# Shaping a nanobody against acylphosphatase

The target is an acylphosphatase from Bacteria candidate phyla, possibly one domain of a larger protein. Its site combines charged helices with loops that expose hydrophobic side chains.

Target sequence: MPEYQKMRVFGRVQRVLFRDSARRRAAASGLTGYVRNAEDGSLEIVAAGDGAKVAELFEWAKRGPIFARVDRYEISAVSFPETFGDFIIKY

Starting nanobody: QVQLQESGGGLVQAGGSLRLSCAASGNFSRLDIMGWYRQAPGKEREFVAGILSSGTANYADSVKGRFTISRDNAKNTVYLQMNSLKPEDTAVYYCAVDATLPSRPGAEDHYWGQGTQVTVSS

In silico complex, binder last:
């Protein structure tokens, strides 16, 4: 099963253009996966590709876009039965 | 490195309209999010509206339907059209941008203007 890196971002992270900013950066880096708003108010980023580029995306996400307030985050490895062909926003 | 010039604030009666502008200049390769905060006396800064270069926008609930954000990518300028103004909209409005600098193409920096006063009288 393909392995992805997952980041959960907590704080004022929804409705501040975080998903669109993450998608643009991930796509520009050639990463695959997704970003979505979770029901608990957090933001979830799942990414695969070049390890340095995943690290760059996650480092950016520790601060997020200018209107976000990131209070904390969690990073883990996850496995999925499917492979993503690009980087998408999941609703 | 990035300078923000705000304009368009002032005094207006309730129900009136104002249009704010903010032009960005300086040494940047890309402006991602442009937008506005506001701060009323005795309150913390509050997100008002933000817009991506793609035109995707988001608004605070308190201004949805009354305020419209737009941008001119060729002029690096963001606008806030404020209609149906209320006394509770009285605040200093700050322009805010995320910028990517040529010296650090993988990095993004946050920039803020000095603010413009909007006063809505009853």
């Amino acid at each position: 099963m393909p392995e992805y890196q997952k980041m959960r971002v907590f704080g004022r992270v929804q409705r501040v253009l975080f998903r669109d900013s993450a998608r643009r950066r991930a796509a520009a880096s050639g990463l695959t996966g997704y970003v979505r708003n979770a029901e608990d108010g957090s933001l979830e980023i799942v990414a695969a590709g070049d390890g340095a580029k995943v690290a760059e995306l996650f480092e950016w996400a520790k601060r997020g876009p200018i209107f976000a307030r990131v209070d904390r985050y969690e990073i883990s490895a996850v496995s999925f039965p499917e492979t993503f062909g690009d980087f998408i926003i999941k609703y | 490195q990035v300078q923000l010039q705000e304009s368009g604030g002032g005094l207006v009666q309730a129900g009136g309209s104002l249009r704010l502008s903010c032009a960005a200049s300086g040494n940047f390769s890309r402006l991602d999010i442009m937008g506005w905060y506001r701060q009323a006396p005795g309150k913390e800064r509050e997100f008002v509206a933000g817009i991506l270069s793609s035109g995707t926008a988001n608004y605070a609930d308190s201004v949805k339907g009354r305020f419209t954000i737009s941008r001119d990518n060729a002029k690096n300028t963001v606008y806030l059209q404020m209609n149906s103004l209320k006394p509770e909209d009285t605040a200093v409005y700050y322009c805010a941008v995320d910028a990517t600098l040529p010296s650090r193409p993988g990095a993004e920096d946050h920039y803020w203007g000095q603010g413009t006063q909007v006063t809505v009288s009853s």

Every structure and binding outcome here is computed, and none is measured. Numbering runs sequentially along each chain. Each round makes replacements in the template, the best design so far, and residues belong to the binder unless marked as the target's.

At the start, Ile33, Tyr37, Phe47, Ala96, Asp98, His110 and Trp112 surround the target's Pro65–Ile66–Phe67 loop. Asp32, Asp61 and Glu108 form salt bridges with target Arg24, Arg15 and Arg25, respectively.

Round 1. Do Ile33Thr and Glu108Ser improve, impair or maintain predicted binding? They likely impair it. In CDR1, Ile33 rests against target Leu17, Pro65 and Phe67, while Glu108 in CDR3 pairs with target Arg25. The variant cannot be placed reliably, but losing both hydrophobic surface and a complementary charge is a plausible cause.

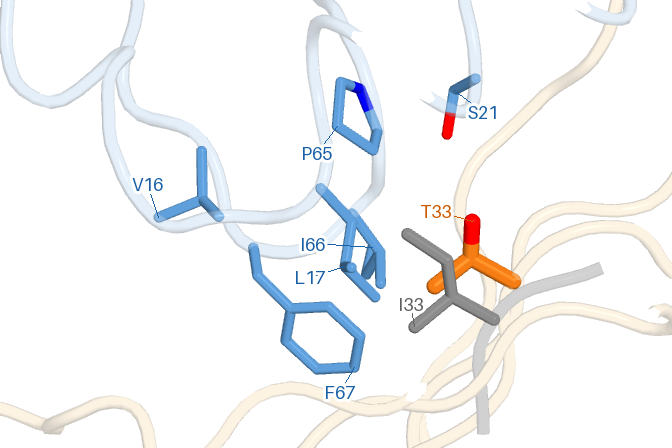
Ile33Thr is shown near target Leu17, Pro65 and Phe67, with the old side chain gray, the new one orange and target residues blue. Throughout, dashed lines are the polar contacts of just the one model drawn; only those that persist from model to model count as bonds in the text.

Round 2. Compared with the template, does the Asp32Ser and Gly35Arg version bind better? No, predicted binding declines sharply, with no dependable arrangement. Serine lacks the charge that pairs Asp32 with target Arg24, and arginine may not fit where CDR1's Gly35 grazes target Phe67.

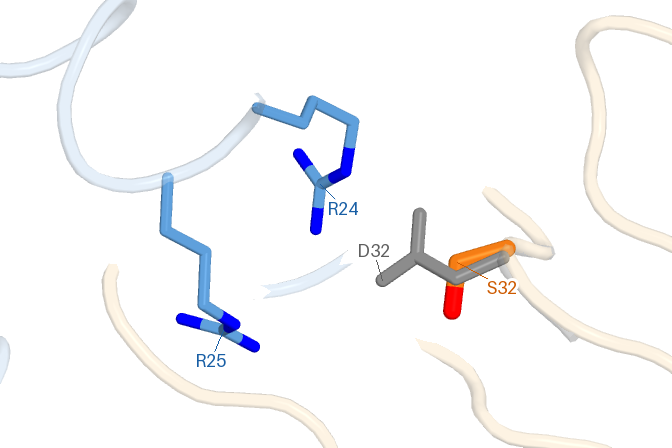
Asp32Ser is overlaid on the template's pose near target Arg24 and Arg25.

Round 3. Suppose Tyr59Gly and Glu108Asp are swapped in: is that an upgrade? Yes, a predicted upgrade, and this becomes the template. The shorter Asp108 keeps the salt bridge to target Arg25 and trades a hydrogen bond to target Trp60 for a backbone one with target Arg63. In CDR2, position 59 loses its backbone hydrogen bond to target Arg15. These contacts do not clearly explain the gain.

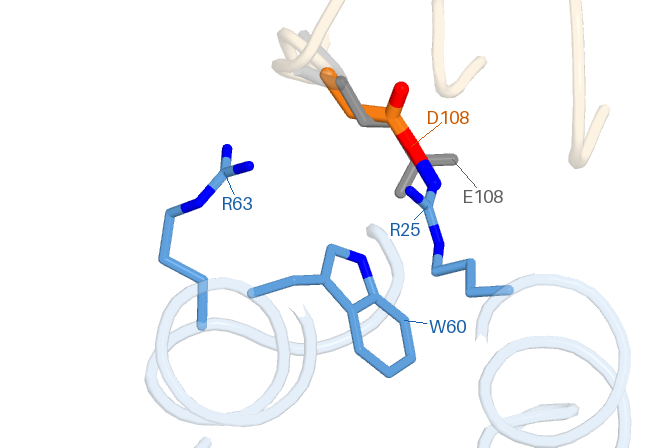
Glu108Asp is shown with target Arg25, Trp60 and Arg63.

Round 4. Is complex formation favored or disfavored by Arg30Gln, Gly50Trp, Ala57Leu and Asp98Met? It is strongly disfavored in the prediction, which yields no trustworthy geometry. Methionine cannot reproduce Asp98's hydrogen bond to the backbone of target Ile66. Tryptophan at CDR2 position 50 may also crowd target Leu17 and Phe67.

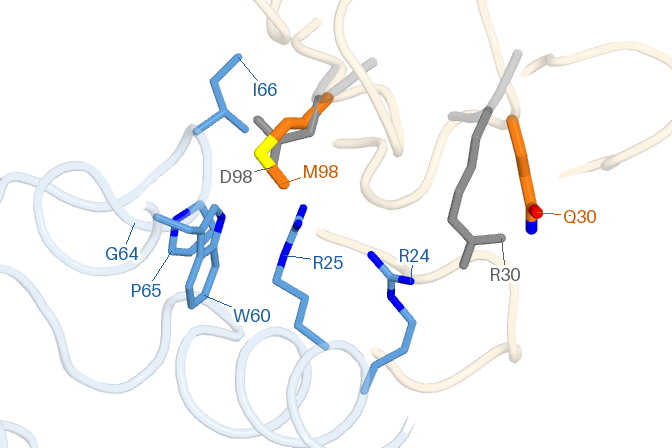
Asp98Met and Arg30Gln are overlaid on the template's pose near target Arg24, Pro65 and Ile66.

Round 5. Would you expect Gly50Trp and Asn58Tyr to loosen the binder's hold? Yes, the modelled hold loosens greatly, and the placement is uncertain. Both original CDR2 residues lie beside target Leu17, so the aromatic replacements may demand more room than exists.

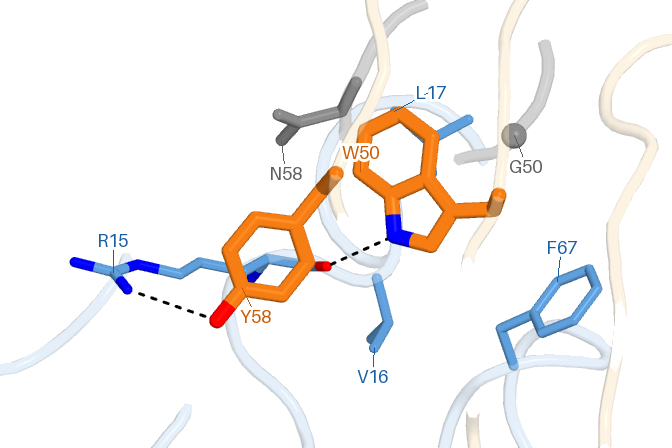
Gly50Trp and Asn58Tyr are shown with target Arg15, Leu17 and Phe67.

Round 6. Do Leu52His and His110Lys improve, impair or maintain predicted binding? They likely improve it greatly, and both carry forward. In CDR2, Leu52 touches target Asp20, whereas His52 also meets target Leu17, and nearby Ser54 and Thr56 gain hydrogen bonds to that aspartate. In CDR3, Lys110 keeps the hydrogen bond to the backbone of target Gly64 and adds packing against target Pro65, despite the like charge of target Arg63. A closer fit in both loops may outweigh the loss of a salt bridge between Asp32 and target Arg25.

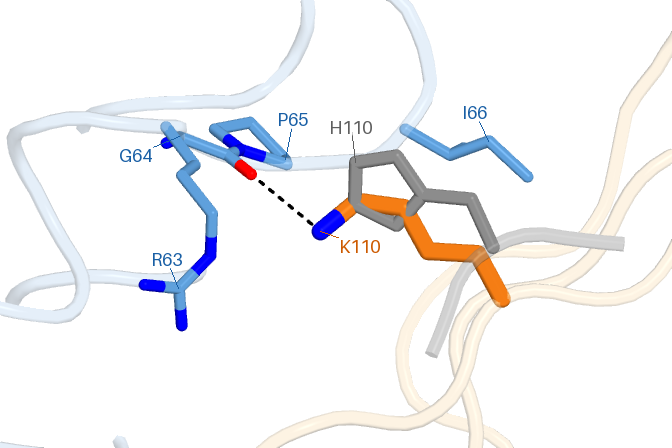
His110Lys is shown with target Arg63, Gly64, Pro65 and Ile66.

Round 7. Does the version with Asp32Leu, Asn58Ser, Asp98Val and Gly106Glu bind better than the template? No, computed binding falls steeply, without a credible complex. Hydrophobic side chains can supply neither Asp32's salt bridge to target Arg24 nor Asp98's hydrogen bond to target Ile66, which may contribute.

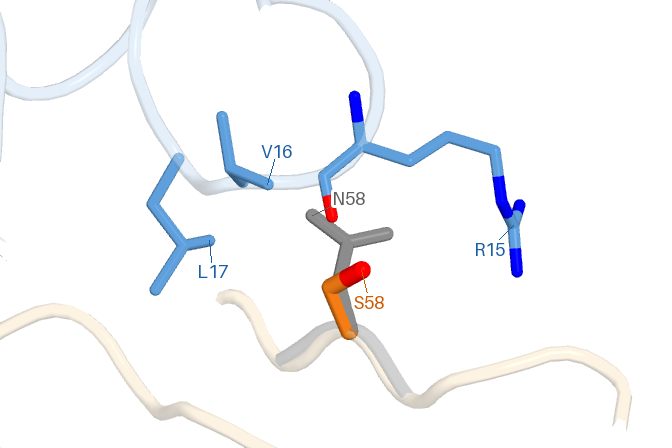
Asn58Ser is overlaid on the template's pose near target Arg15 and Leu17.

Round 8. Would swapping in Ala57Thr and Ala107Ile be an upgrade? No, the prediction is more of a wash, and the template stays. Before and after, position 57 only brushes target Leu17 and position 107 only brushes target Arg25, suggesting that both are peripheral.

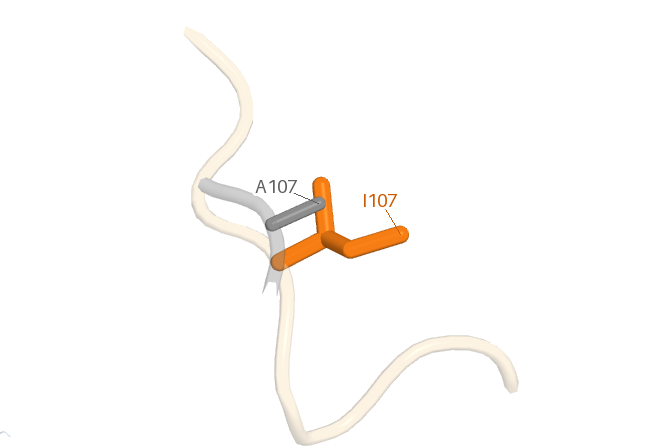
Ala107Ile is shown with no target residue close enough to draw.

Round 9. Is complex formation favored or disfavored by Arg30His, Ala57Thr, Asn58Gln and Gly106Thr? It is predicted to be favored, and all four enter the template. In CDR1, His30 still leans on target Arg24, probably with less repulsion than arginine. Gln58 retains contact with target Arg15 and Leu17, while both threonines remain marginal. Asp32 gains a hydrogen bond to target Ser21, although Gly59 and Asp108 lose contacts. No single replacement can take the credit.

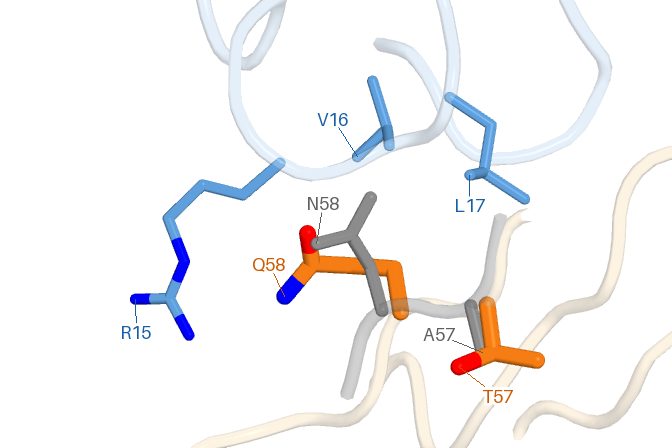
Asn58Gln and Ala57Thr are shown with target Arg15, Val16 and Leu17.

Round 10. Would you expect Asp32Tyr, Gly35Arg, Thr56Gln and Lys110Arg to loosen the hold? Yes, the predicted hold is far looser, with no settled orientation. Tyrosine removes the charge facing target Arg24, and glutamine may be too long to copy Thr56's hydrogen bond to target Asp20. Arg35 again risks crowding, so the conservative change at 110 cannot be judged separately.

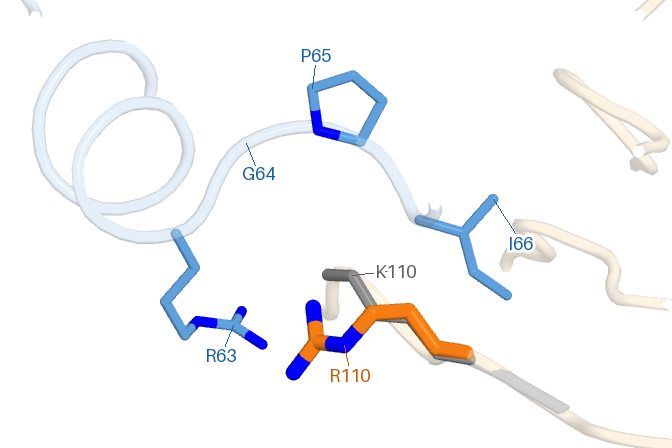
Lys110Arg is overlaid on the template's pose near target Arg63, Gly64 and Ile66.

Round 11. Do Gly50Asn, Ala96Leu, Asp98Gln and Thr100Pro improve, impair or maintain predicted binding? They likely impair it severely. Leu96 and Gln98 preserve their predecessors' contacts around target Ile66, but Asp61 loses its salt bridge to target Arg15 and Asp32 its hydrogen bond to target Ser21. New hydrogen bonds appear elsewhere, so the contacts explain the decline only partly. Added bulk or the rigid proline may shift the fit.

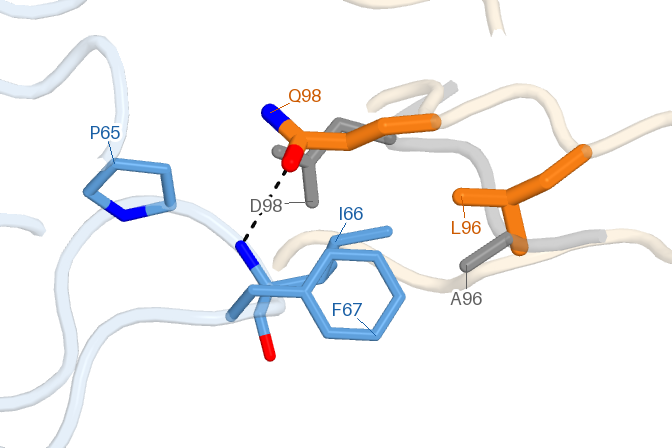
Asp98Gln and Ala96Leu are shown with target Pro65, Ile66 and Phe67.

Round 12. Against the template, does the version with Ser53Tyr, Ser54Asn, Thr100His and Tyr111Phe bind better? No, modelled binding declines. Asn54 keeps the hydrogen bond to target Asp20, and positions 100 and 111 stay at the fringe. Tyr53 now presses against target Arg24 while Asp32 loses its packing there, so the ring may disturb that pairing.

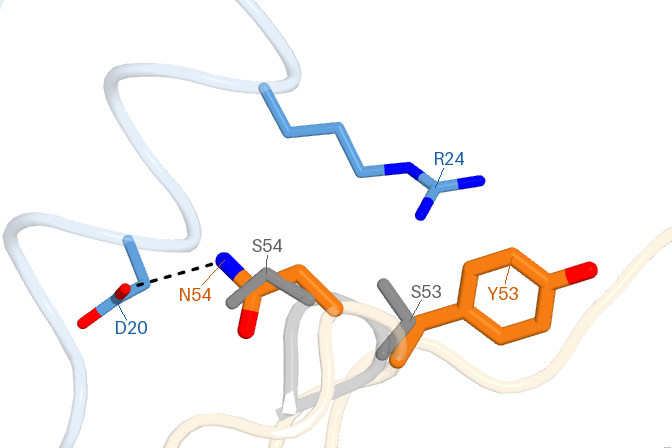
Ser54Asn and Ser53Tyr are shown with target Asp20 and Arg24.

Round 13. Suppose Asp32Thr, Gly50Ser, His52Tyr and Gln58Tyr go in: is that an upgrade? No, it is a large predicted downgrade, leaving the docking unresolved. Threonine forfeits the charge pairing with target Arg24, and tyrosine may overfill His52's niche among target Leu17, Asp20, Ser21 and Arg24.

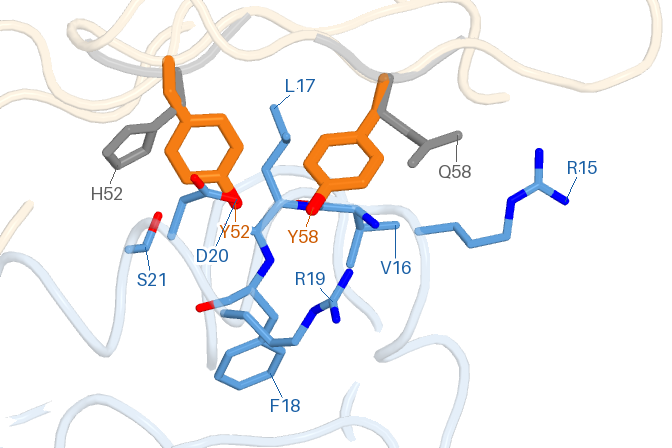
His52Tyr and Gln58Tyr are overlaid on the template's pose near target Arg15, Leu17 and Asp20.

Round 14. Is complex formation favored or disfavored by His52Tyr and Thr56Trp? It is computed to be heavily disfavored, and no reliable structure emerges. His52 and Thr56 both sit against target Leu17 and Asp20. Larger rings may crowd this patch, and Thr56's hydrogen-bonding hydroxyl is gone.

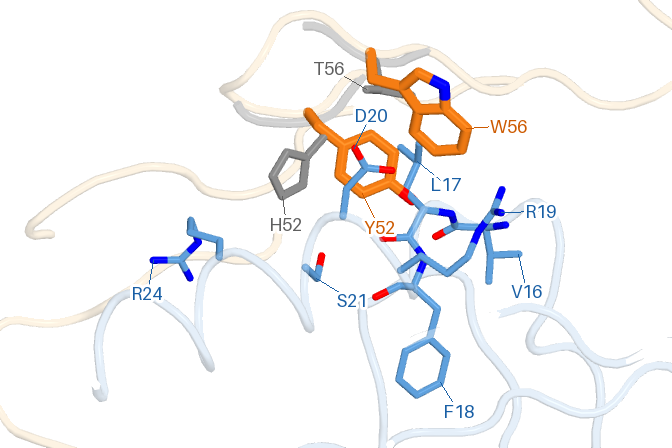
His52Tyr and Thr56Trp are overlaid on the template's pose near target Leu17, Asp20 and Arg24.

Round 15. Would you expect Asp32Ser, Gly35Ser, His52Met and Val97Leu to loosen the hold? Yes, the predicted hold loosens greatly, and the new contacts cannot be trusted. Asp32 and His52 both engage target Ser21 and Arg24, so removing the acid and the polar ring together may undermine recognition of that helix.

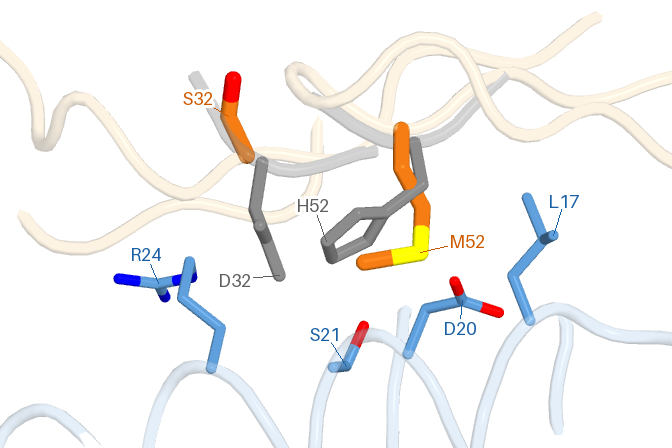
His52Met and Asp32Ser are overlaid on the template's pose near target Asp20, Ser21 and Arg24.

Round 16. Do Asp32Asn, His52Leu, Thr106Ser and Lys110Gln improve, impair or maintain predicted binding? They likely impair it greatly. Neutral Asn32 touches target Arg24 without a salt bridge, Leu52 no longer reaches target Ser21 or Arg24, and Gln110 loses target Gly64 and Pro65. Ser106's new backbone hydrogen bond to target Arg25 apparently cannot compensate.

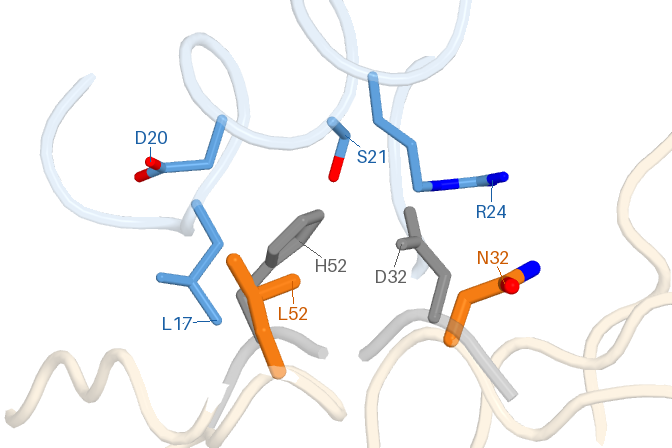
His52Leu and Asp32Asn are shown with target Leu17, Asp20, Ser21 and Arg24.

Round 17. Does the His52Leu and Lys110Gln version bind better than the template? No, predicted binding drops sharply, even with Asp32 intact. Leu52 again covers less of the helix, and Ser54 loses its hydrogen bond to target Asp20. Gln110 keeps the bond to target Gly64 and removes the like charge near target Arg63, but gives up target Pro65. This supports the His52 and Lys110 pair without separating their contributions.

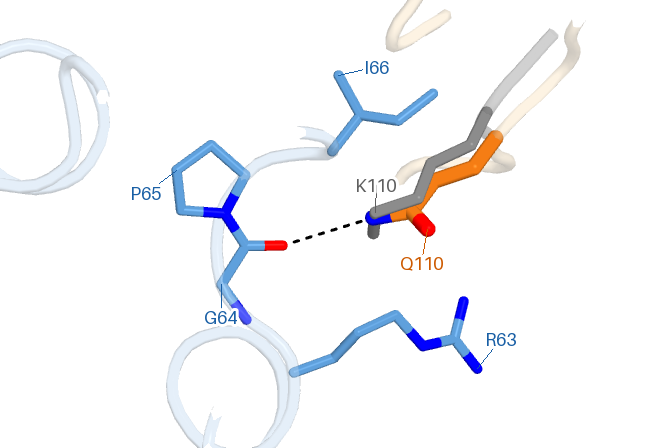
Lys110Gln is shown with target Arg63, Gly64, Pro65 and Ile66.

Round 18. Would swapping in Ala96Tyr and Thr106Gln be an upgrade? No, it is a large modelled downgrade, although Gln106 adds hydrogen bonds to target Arg25 and Ser29. Tyr96 still meets target Ile66 and Phe67, but Ile33, Asp98 and Lys110 each lose a contact with that loop. The larger ring may wedge it away.

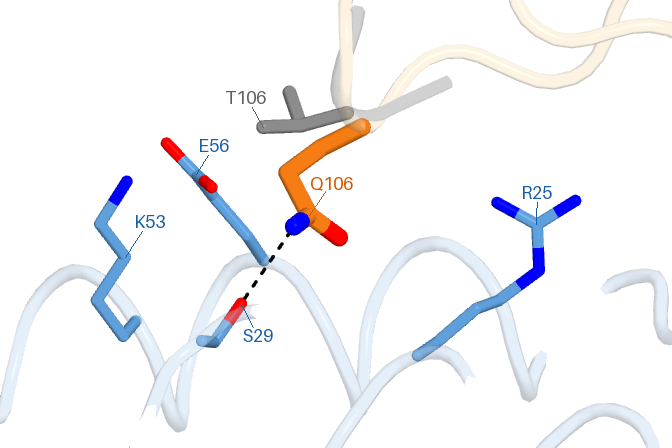
Thr106Gln is shown with target Arg25, Ser29, Lys53 and Glu56.

The best design overall comes from round 9 and is predicted to bind far better than the start. It carries Arg30His, Leu52His, Ala57Thr, Asn58Gln, Tyr59Gly, Gly106Thr, Glu108Asp and His110Lys.

Final sequence: QVQLQESGGGLVQAGGSLRLSCAASGNFSHLDIMGWYRQAPGKEREFVAGIHSSGTTQGADSVKGRFTISRDNAKNTVYLQMNSLKPEDTAVYYCAVDATLPSRPTADDKYWGQGTQVTVSS

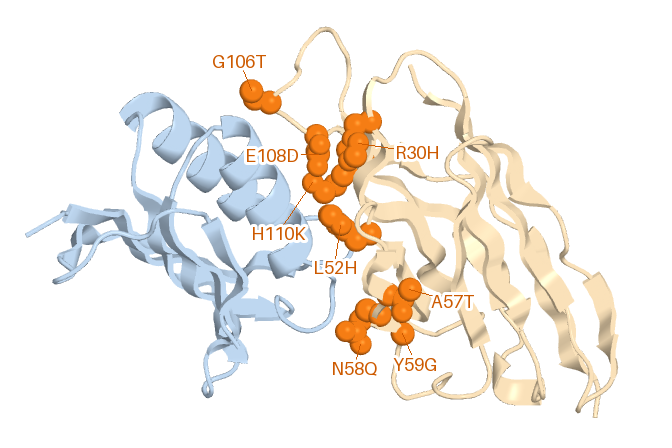
The final complex shows the target in pale blue and the binder in pale orange, with side chains that differ from the start as orange spheres.

Around the target's Pro65–Ile66–Phe67 loop, the predictions favor a hydrophobic cradle of Ile33, Tyr37, Phe47, Ala96 and Trp112, with Asp98 and Lys110 hydrogen-bonding to the target backbone. They favor acids at 32 and 61, opposite target Arg24 and Arg15, and perhaps an uncharged residue at 30. Near target Leu17 and Asp20, they favor compact polar side chains: His52, Ser54 and Thr56.

Because every round combines replacements, these preferences remain inferences. The predictions argue against removing Asp32's charge, enlarging Gly35, Gly50 or Ala96, making position 98 hydrophobic, or placing large aromatic rings at 52 and 56.